The starting design is a nanobody modelled with its CDR3 loop lying across a helix and a neighbouring strand of its target, a bacterial thioesterase, and its CDR1 loop at the helix's end.

Target sequence: MKDTLKAGIANEASYEVTEDLSPPHLPVKVLSTPSMIQWIEGTCLMTAQPHLDEGETTVGVHVCVSHSGPARAGERVQVRVRLKEIRKRRLVFETEVHAPQGVISEGTHERSVIGRRRFG

Starting nanobody: EVQLQASGGGFVQPGGSLRLSCAASGYSISDFDMGWFRQAPGKEREFVSAIDWDDDGRTYYADSVKGRFTISRDNSKNTVYLQMNSLRAEDTATYYCAPLLRLPGGRYIVPKNYWGQGTQVTVSS

Folding the sequences together gives this model.
């Protein structure tokens, strides 16, 4: 982990909701919770990565987020993440997801810093 | 601070060639999938090509450029390249490079803060 890995690091990413991201059991085309979580995890992963040593990565170890509103196919959402706290090799992110009508998710996501070779 | 500088653009006639370079500073590209993207005036930024981080990694191309463009990387120079051949007017755009995370279904993640300045490619007779 590099010295630049500090609480306060933040980023965001924009995503278009497409029909294939909808829950299969619903007649309407809205962003599913698993797909939203995938975007939250990926945004956190990519935000941390430049601040890691060569050969390091992160793996998800905890997700606790709300999903309090819909985002319909054709809309764009913004995933905003901020590194709140570092506990040794554990990164604690605060996360939000914003749809055009307002915030649809808030919570935390934790990732552990690991060497890539341990998994390969 | 993560920064990416794309260069090598210019004016070229249809059928011509250009080679773009993208040098990264503030981080090493060796742990990232790297990609090229482009944005024509009035349009959204679109995916052009990507190269995986591992080995001489797999490469990926948008259908519109497949067979004409070649992505490569040189980790020792912290640089990614795009060789563009058989250029067409529709290739006119500002070209950007960025680290990305590839997702299923041809999707990707590039956080907002990682977009650098682009380089202009103009293809016109």
């Amino acid at each position: 982990m590099k010295d630049t890995l500090k609480a306060g690091i933040a980023n965001e990413a924009s995503y278009e909701v497409t029909e294939d991201l909808s829950p299969p059991h619903l007649p309407v085309k809205v962003l599913s919770t698993p797909s939203m979580i995938q975007w939250i995890e990926g945004t956190c992963l990519m935000t941390a990565q430049p601040h890691l040593d060569e050969g390091e990565t992160t793996v998800g170890v905890h997700v606790c987020v709300s999903h309090s509103g819909p985002a319909r196919a054709g809309e764009r959402v913004q995933v905003r993440v901020r590194l709140k706290e570092i506990r040794k090799r554990r990164l604690v992110f605060e996360t939000e997801v914003h749809a055009p009508q307002g915030v649809i998710s808030e919570g935390t996501h934790e990732r552990s810093v690991i060497g890539r070779r341990r998994f390969g | 601070e993560v920064q990416l500088q794309a260069s090598g653009g210019g004016f070229v006639q249809p059928g011509g060639s250009l080679r773009l370079s993208c040098a990264a500073s503030g981080y090493s590209i060796s742990d990232f999938d790297m990609g090229w993207f482009r944005q024509a005036p009035g349009k959204e930024r679109e995916f052009v090509s990507a190269i995986d981080w591992d080995d001489d990694g797999r490469t990926y191309y948008a259908d519109s450029v497949k067979g004409r463009f070649t992505i490569s990387r040189d980790n020792s120079k912290n640089t990614v390249y795009l060789q563009m051949n058989s250029l067409r007017a529709e290739d006119t755009a500002t070209y950007y490079c960025a680290p990305l995370l590839r997702l299923p279904g041809g999707r990707y993640i590039v956080p907002k803060n990682y977009w650098g300045q682009g380089t202009q490619v103009t293809v016109s007779s």

Numbering runs sequentially along each chain, without an antibody scheme. Binder residues F32, L101, P111 and Y114 surround the target's M46, with polar contacts on either side. All structures and binding effects here are computed, and experiments would be needed to confirm them. Each mutant is made from, and compared with, the working design, the best so far.

What happens with P to V at position 99, L to D at 101 and Y to R at 114? P99 grazes target M46, L101 rests on target G42 and M46, and Y114 meets target M46, T47 and P50.

Prediction: The mutant ranks far lower, with no reliable pose. Bringing charges against a largely nonpolar patch is a plausible cause.

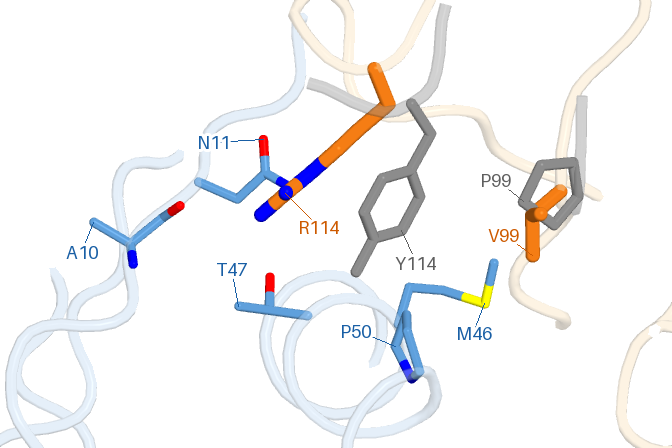
Y to R at 114 and P to V at 99, overlaid on the earlier pose, with old side chains gray, new ones orange and target residues, including M46 and P50, blue. Here and below, any dashes link polar atoms that lie close in one sampled model; a bond that most other predictions lack is treated as absent in the text.

How about G to P at position 26, L to I at 101 and Y to L at 114? G26 has no lasting contact, while the other two flank target M46.

Prediction: Predicted affinity decreases sharply, and no dependable pose emerges. Proline may strain CDR1, or the other replacements may fit the helix poorly.

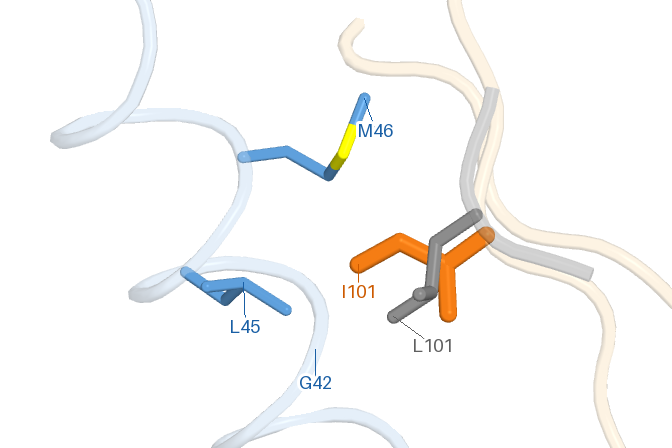
L to I at 101, beside target G42, L45 and M46.

What follows from D to N at position 31, L to M at 100 and P to L at 111? D31 meets target E54, G55 and R116, L100 brushes target M46, and P111 touches target N11 and M46.

Prediction: This mutant ranks higher and becomes the working design, despite losing some hydrogen bonds elsewhere. N31 adds contact with target Q49 and a hydrogen bond to target D53's backbone, L111 also reaches target T43 and T47, and M100 stays marginal. Fuller packing and less negative charge beside an acidic loop could both help.

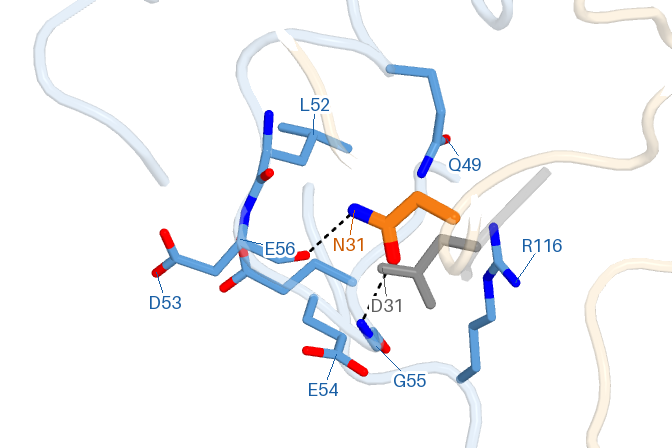
D to N at 31, among target D53, E54, G55 and R116.

What does R to H at position 107 do? R107 forms a salt bridge with target D20 and leans on target L21.

Prediction: Predicted affinity increases, and the replacement is kept. H107 hydrogen-bonds to target D20 and lies against target T18 and L21, suggesting that a compact ring suits this loop better than a long, charged chain.

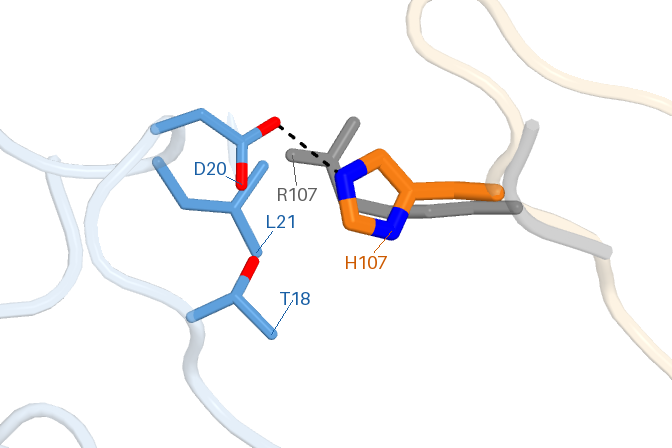
R to H at 107, by target T18, D20 and L21.

What of S to Y at position 30, W to Q at 53 and Y to H at 114? S30 skims target E54, W53 lies against target R116, and Y114 contacts target M46 and P50.

Prediction: The ranking is essentially unchanged, and nothing is kept. H114 makes only faint contact, but Y30 rests on target E54 and Q53 still meets target R116. New polar links, including a salt bridge from binder D54 to target R116, may offset the losses.

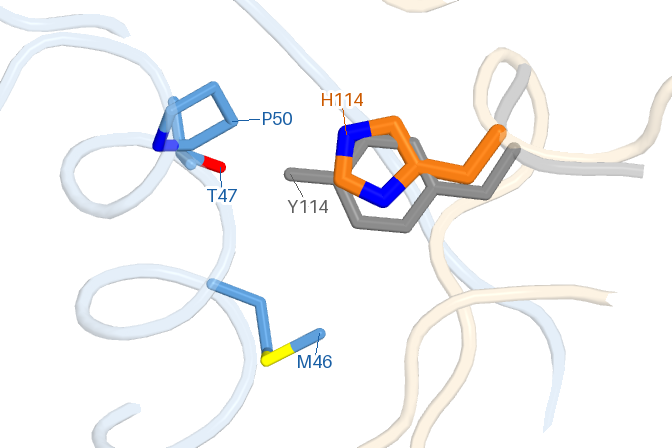
Y to H at 114, near target M46, T47 and P50.

How does a mutant with H to V at position 107, K to Y at 112 and N to T at 113 fare? H107 hydrogen-bonds to target D20, K112 pairs with target E12 through backbone and charge, and N113 hydrogen-bonds to target N11.

Prediction: It ranks much lower and cannot be placed reliably. Disturbing several polar contacts together may be responsible.

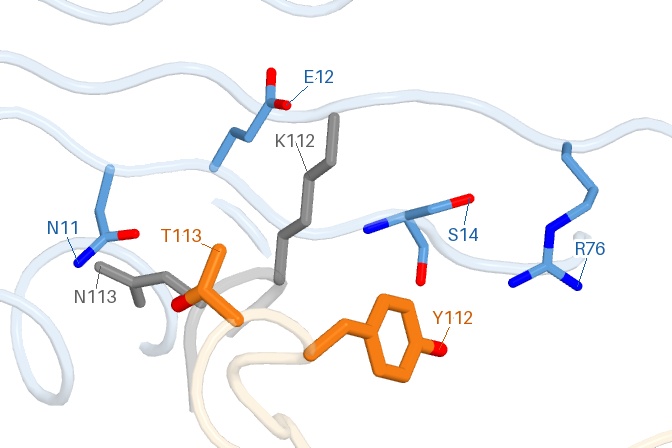
K to Y at 112 and N to T at 113, overlaid on the earlier pose near target N11 and E12.

What comes of N to S at position 31, W to S at 53 and L to A at 111? N31 hydrogen-bonds to target D53, G55 and R116, W53 also meets that arginine, and L111 spans target N11, T43, M46 and T47.

Prediction: Predicted affinity decreases. S31 loses the hydrogen bonds, S53 loses steady contact, and A111 keeps only target N11. The shorter side chains probably cannot reach their partners.

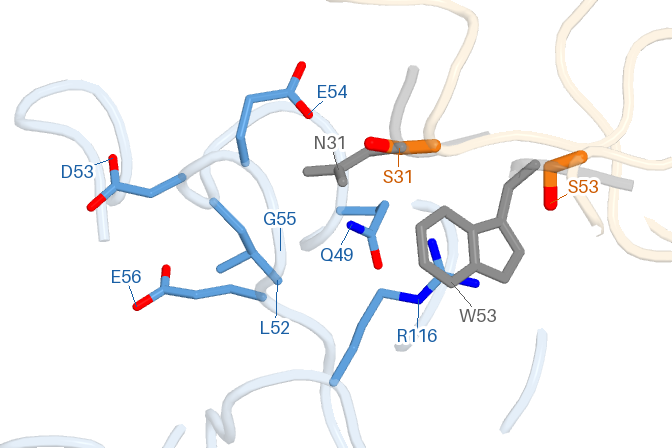
N to S at 31 and W to S at 53, near target D53, G55 and R116.

And F to Y at position 32, L to I at 101 and Y to S at 114? All three original residues touch target M46, and both rings also meet target P50.

Prediction: A large decrease in predicted affinity follows. I101 adds target L45, but Y32 touches only target Q49 and S114 disengages. Withdrawing both rings from the nonpolar patch may be the cost.

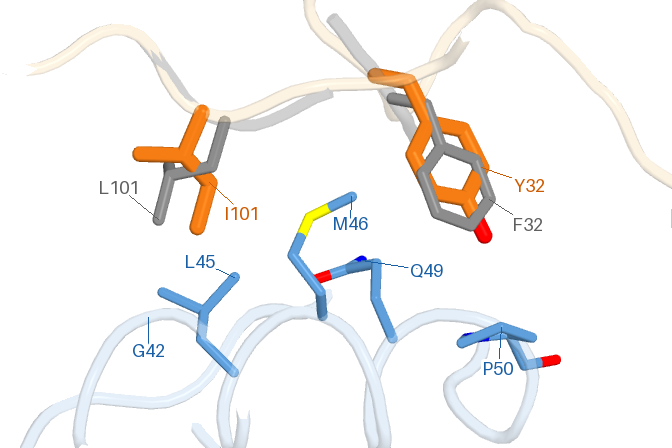
F to Y at 32 and L to I at 101, around target L45, M46 and Q49.

What about S to E at position 30, N to D at 31 and L to S at 111? S30 and N31 sit by target E54, while L111 covers the helix around target M46.

Prediction: The mutant ranks far lower, without a trustworthy pose. The acidic loop may repel the new carboxylates, and serine offers little nonpolar surface.

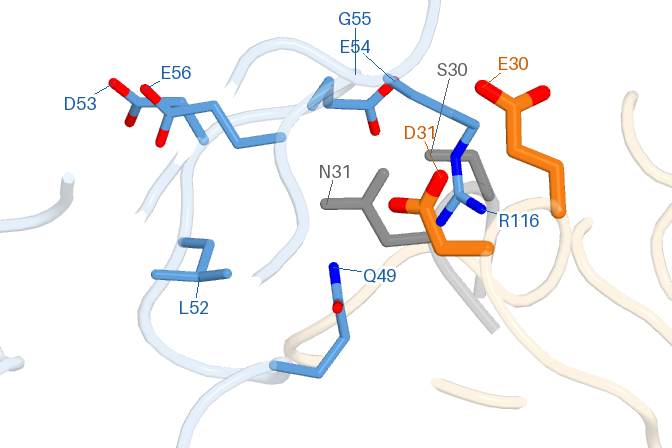
N to D at 31 and S to E at 30, near target D53, E54 and E56.

What if we restore three starting residues, with N to D at position 31, M to L at 100 and L to P at 111? N31 bonds to the target's acidic loop, M100 grazes target M46, and L111 lies along the helix.

Prediction: The reversal ranks lower. D31 gains a salt bridge to target R116 but loses the bond to target D53, and P111 gives up target T43 and T47. Either loss could matter, as the replacements again come together.

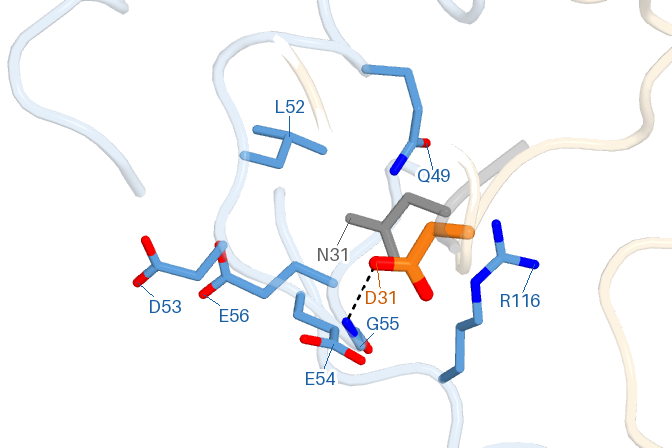
N to D at 31, beside target D53, G55 and R116.

Where do F to H at position 32, I to V at 109 and K to T at 112 lead? F32 touches target M46, Q49 and P50, I109 sits on target Y15 and G42, and K112 pairs with target E12.

Prediction: Predicted affinity increases, and all three enter the working design. H32 keeps only target Q49, V109 adds target M46, and T112 trades the salt bridge for another hydrogen bond to target E12's backbone. A closer fit along the strand may outweigh the helix contacts that binder L111 and Y114 lose.

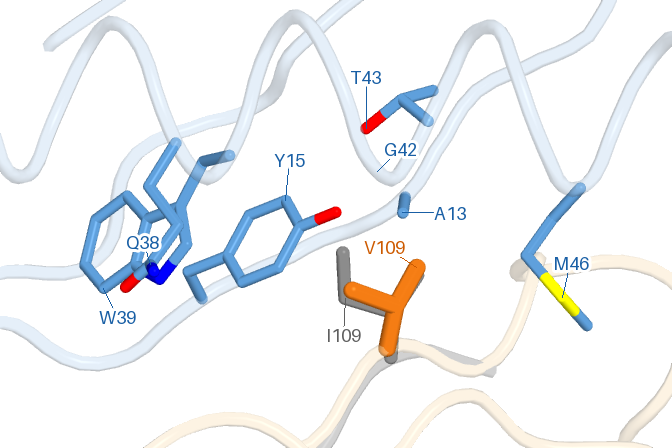
I to V at 109, among target Y15, G42 and M46.

What is the effect of L to S at position 101, L to P at 103 and T to S at 112? L101 covers target G42 and M46, L103 meets target Q38, and T112 bonds to target E12.

Prediction: Predicted affinity decreases steeply. S112 preserves the bonds, but S101 loses target G42 and P103 loses steady contact, so reduced leucine packing is the likelier cause.

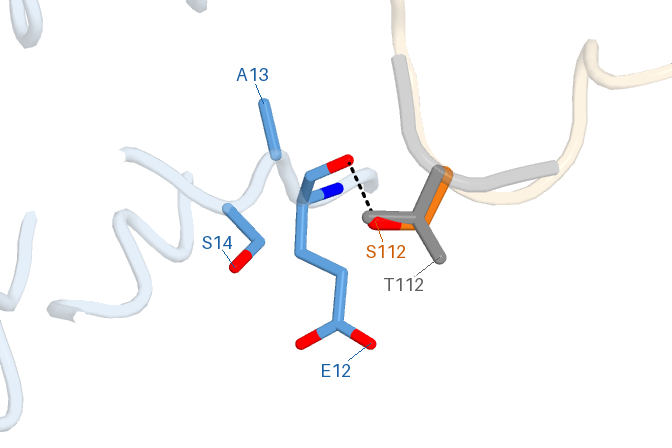
T to S at 112, along target E12, A13 and S14.

How does N to S at position 113 compare? N113 hydrogen-bonds to target N11.

Prediction: It ranks about level and is not adopted. S113 bonds to the same partner, so either small polar residue seems adequate.

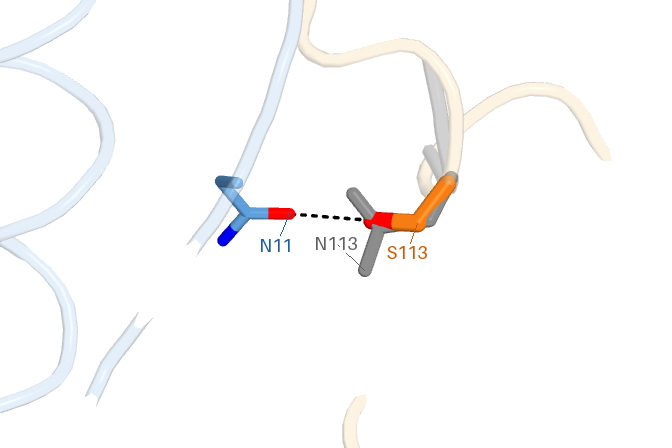
N to S at 113, beside target N11.

And Y to Q at position 108, where the tyrosine only brushes target Y15?

Prediction: Predicted affinity holds steady, and Y108 stays. Q108 is just as peripheral, suggesting this side chain contributes little.

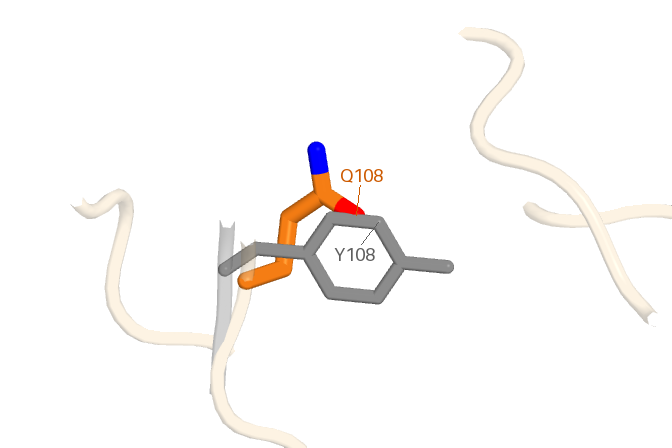
Y to Q at 108, with no target residue close enough to draw.

What results from S to G at position 30, V to I at 109 and L to F at 111? S30 hydrogen-bonds to target E54, while V109 and L111 share target M46.

Prediction: This mutant ranks much lower. G30 loses contact, I109 keeps the same partners, and F111 adds target A13, T43 and T47. However, binder T112 loses its hydrogen bonds to target E12, and binder E44 its salt bridge to target R76. The extra bulk may pry the binder off the strand.

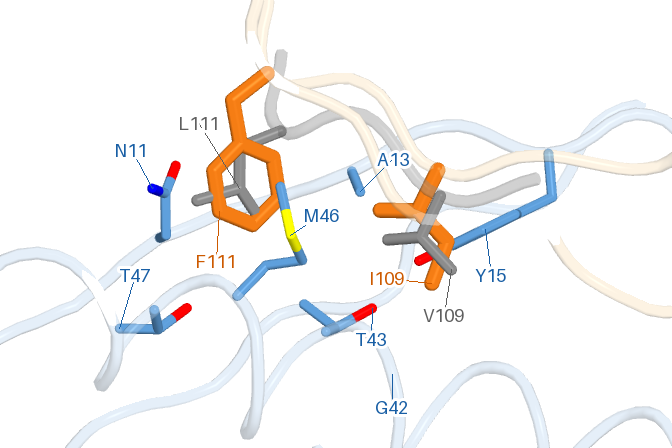
L to F at 111 and V to I at 109, against target A13, Y15, T43 and M46.

What does H to F at position 32 do alone? H32 rests on target Q49.

Prediction: The ranking hardly moves, so H32 remains. F32 regains target M46 and P50 without benefit, and the tie suggests that the earlier gain came from V109, T112 or both.

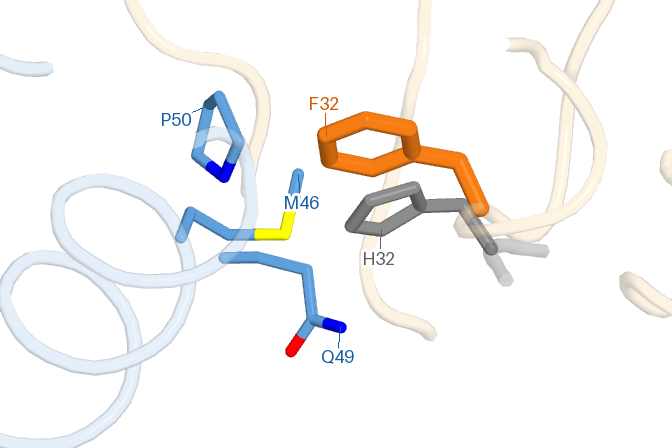
H to F at 32, by target M46, Q49 and P50.

How about P to F at position 99, where proline just grazes target M46?

Prediction: Predicted affinity decreases. F99 makes equally faint contact, so the contacts do not explain the result. Proline may help shape the base of CDR3.

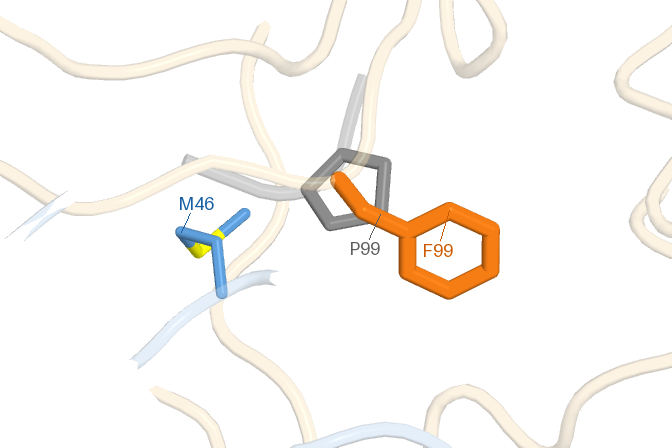
P to F at 99, near target M46.

What happens with L to E at position 111? L111 sits against target N11 and M46.

Prediction: The mutant ranks far lower and has no credible pose. Burying a carboxylate beside methionine is probably costly.

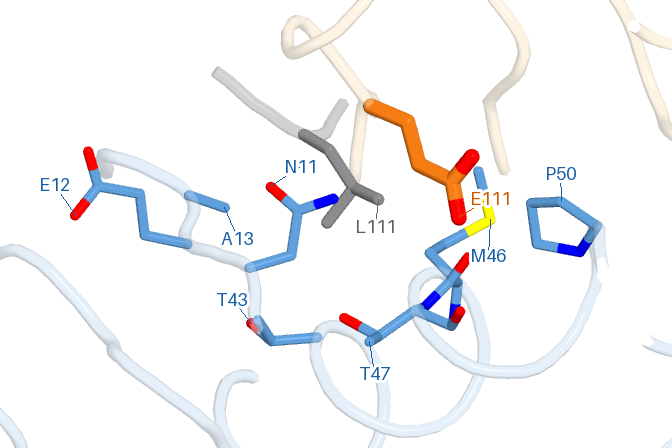
L to E at 111, overlaid on the earlier pose near target N11, T43 and M46.

The best design overall carries N31, H32, M100, H107, V109, L111 and T112. It ranks far higher than the start, and its interface is confidently modelled.

Final nanobody: EVQLQASGGGFVQPGGSLRLSCAASGYSISNHDMGWFRQAPGKEREFVSAIDWDDDGRTYYADSVKGRFTISRDNSKNTVYLQMNSLRAEDTATYYCAPMLRLPGGHYVVLTNYWGQGTQVTVSS

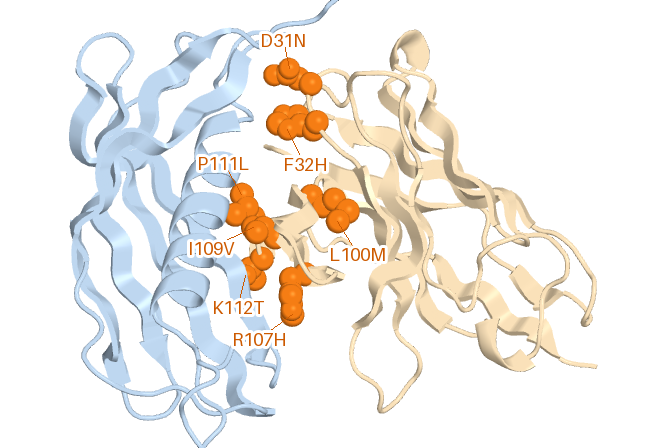
The final complex, with the target pale blue, the binder pale orange and the replaced side chains as orange spheres.

The predictions favor a binder that covers the helix around target G42 and M46 with moderately sized nonpolar side chains: leucine at 101, 103 and 111, and valine at 109. Around that core they favor neutral hydrogen-bonding residues, with N31 at the target's acidic loop, H107 at target D20, T112 along target E12's backbone, and asparagine or serine at 113 facing target N11. Binder positions 32 and 108 allow some variation, while proline is preferred to phenylalanine at 99. The clearest thing to avoid is negative charge at 111. Mutants with several replacements also argue against small or polar residues in the core, acids facing target E54, and bulk that gains helix contacts at the expense of hydrogen bonds to the strand.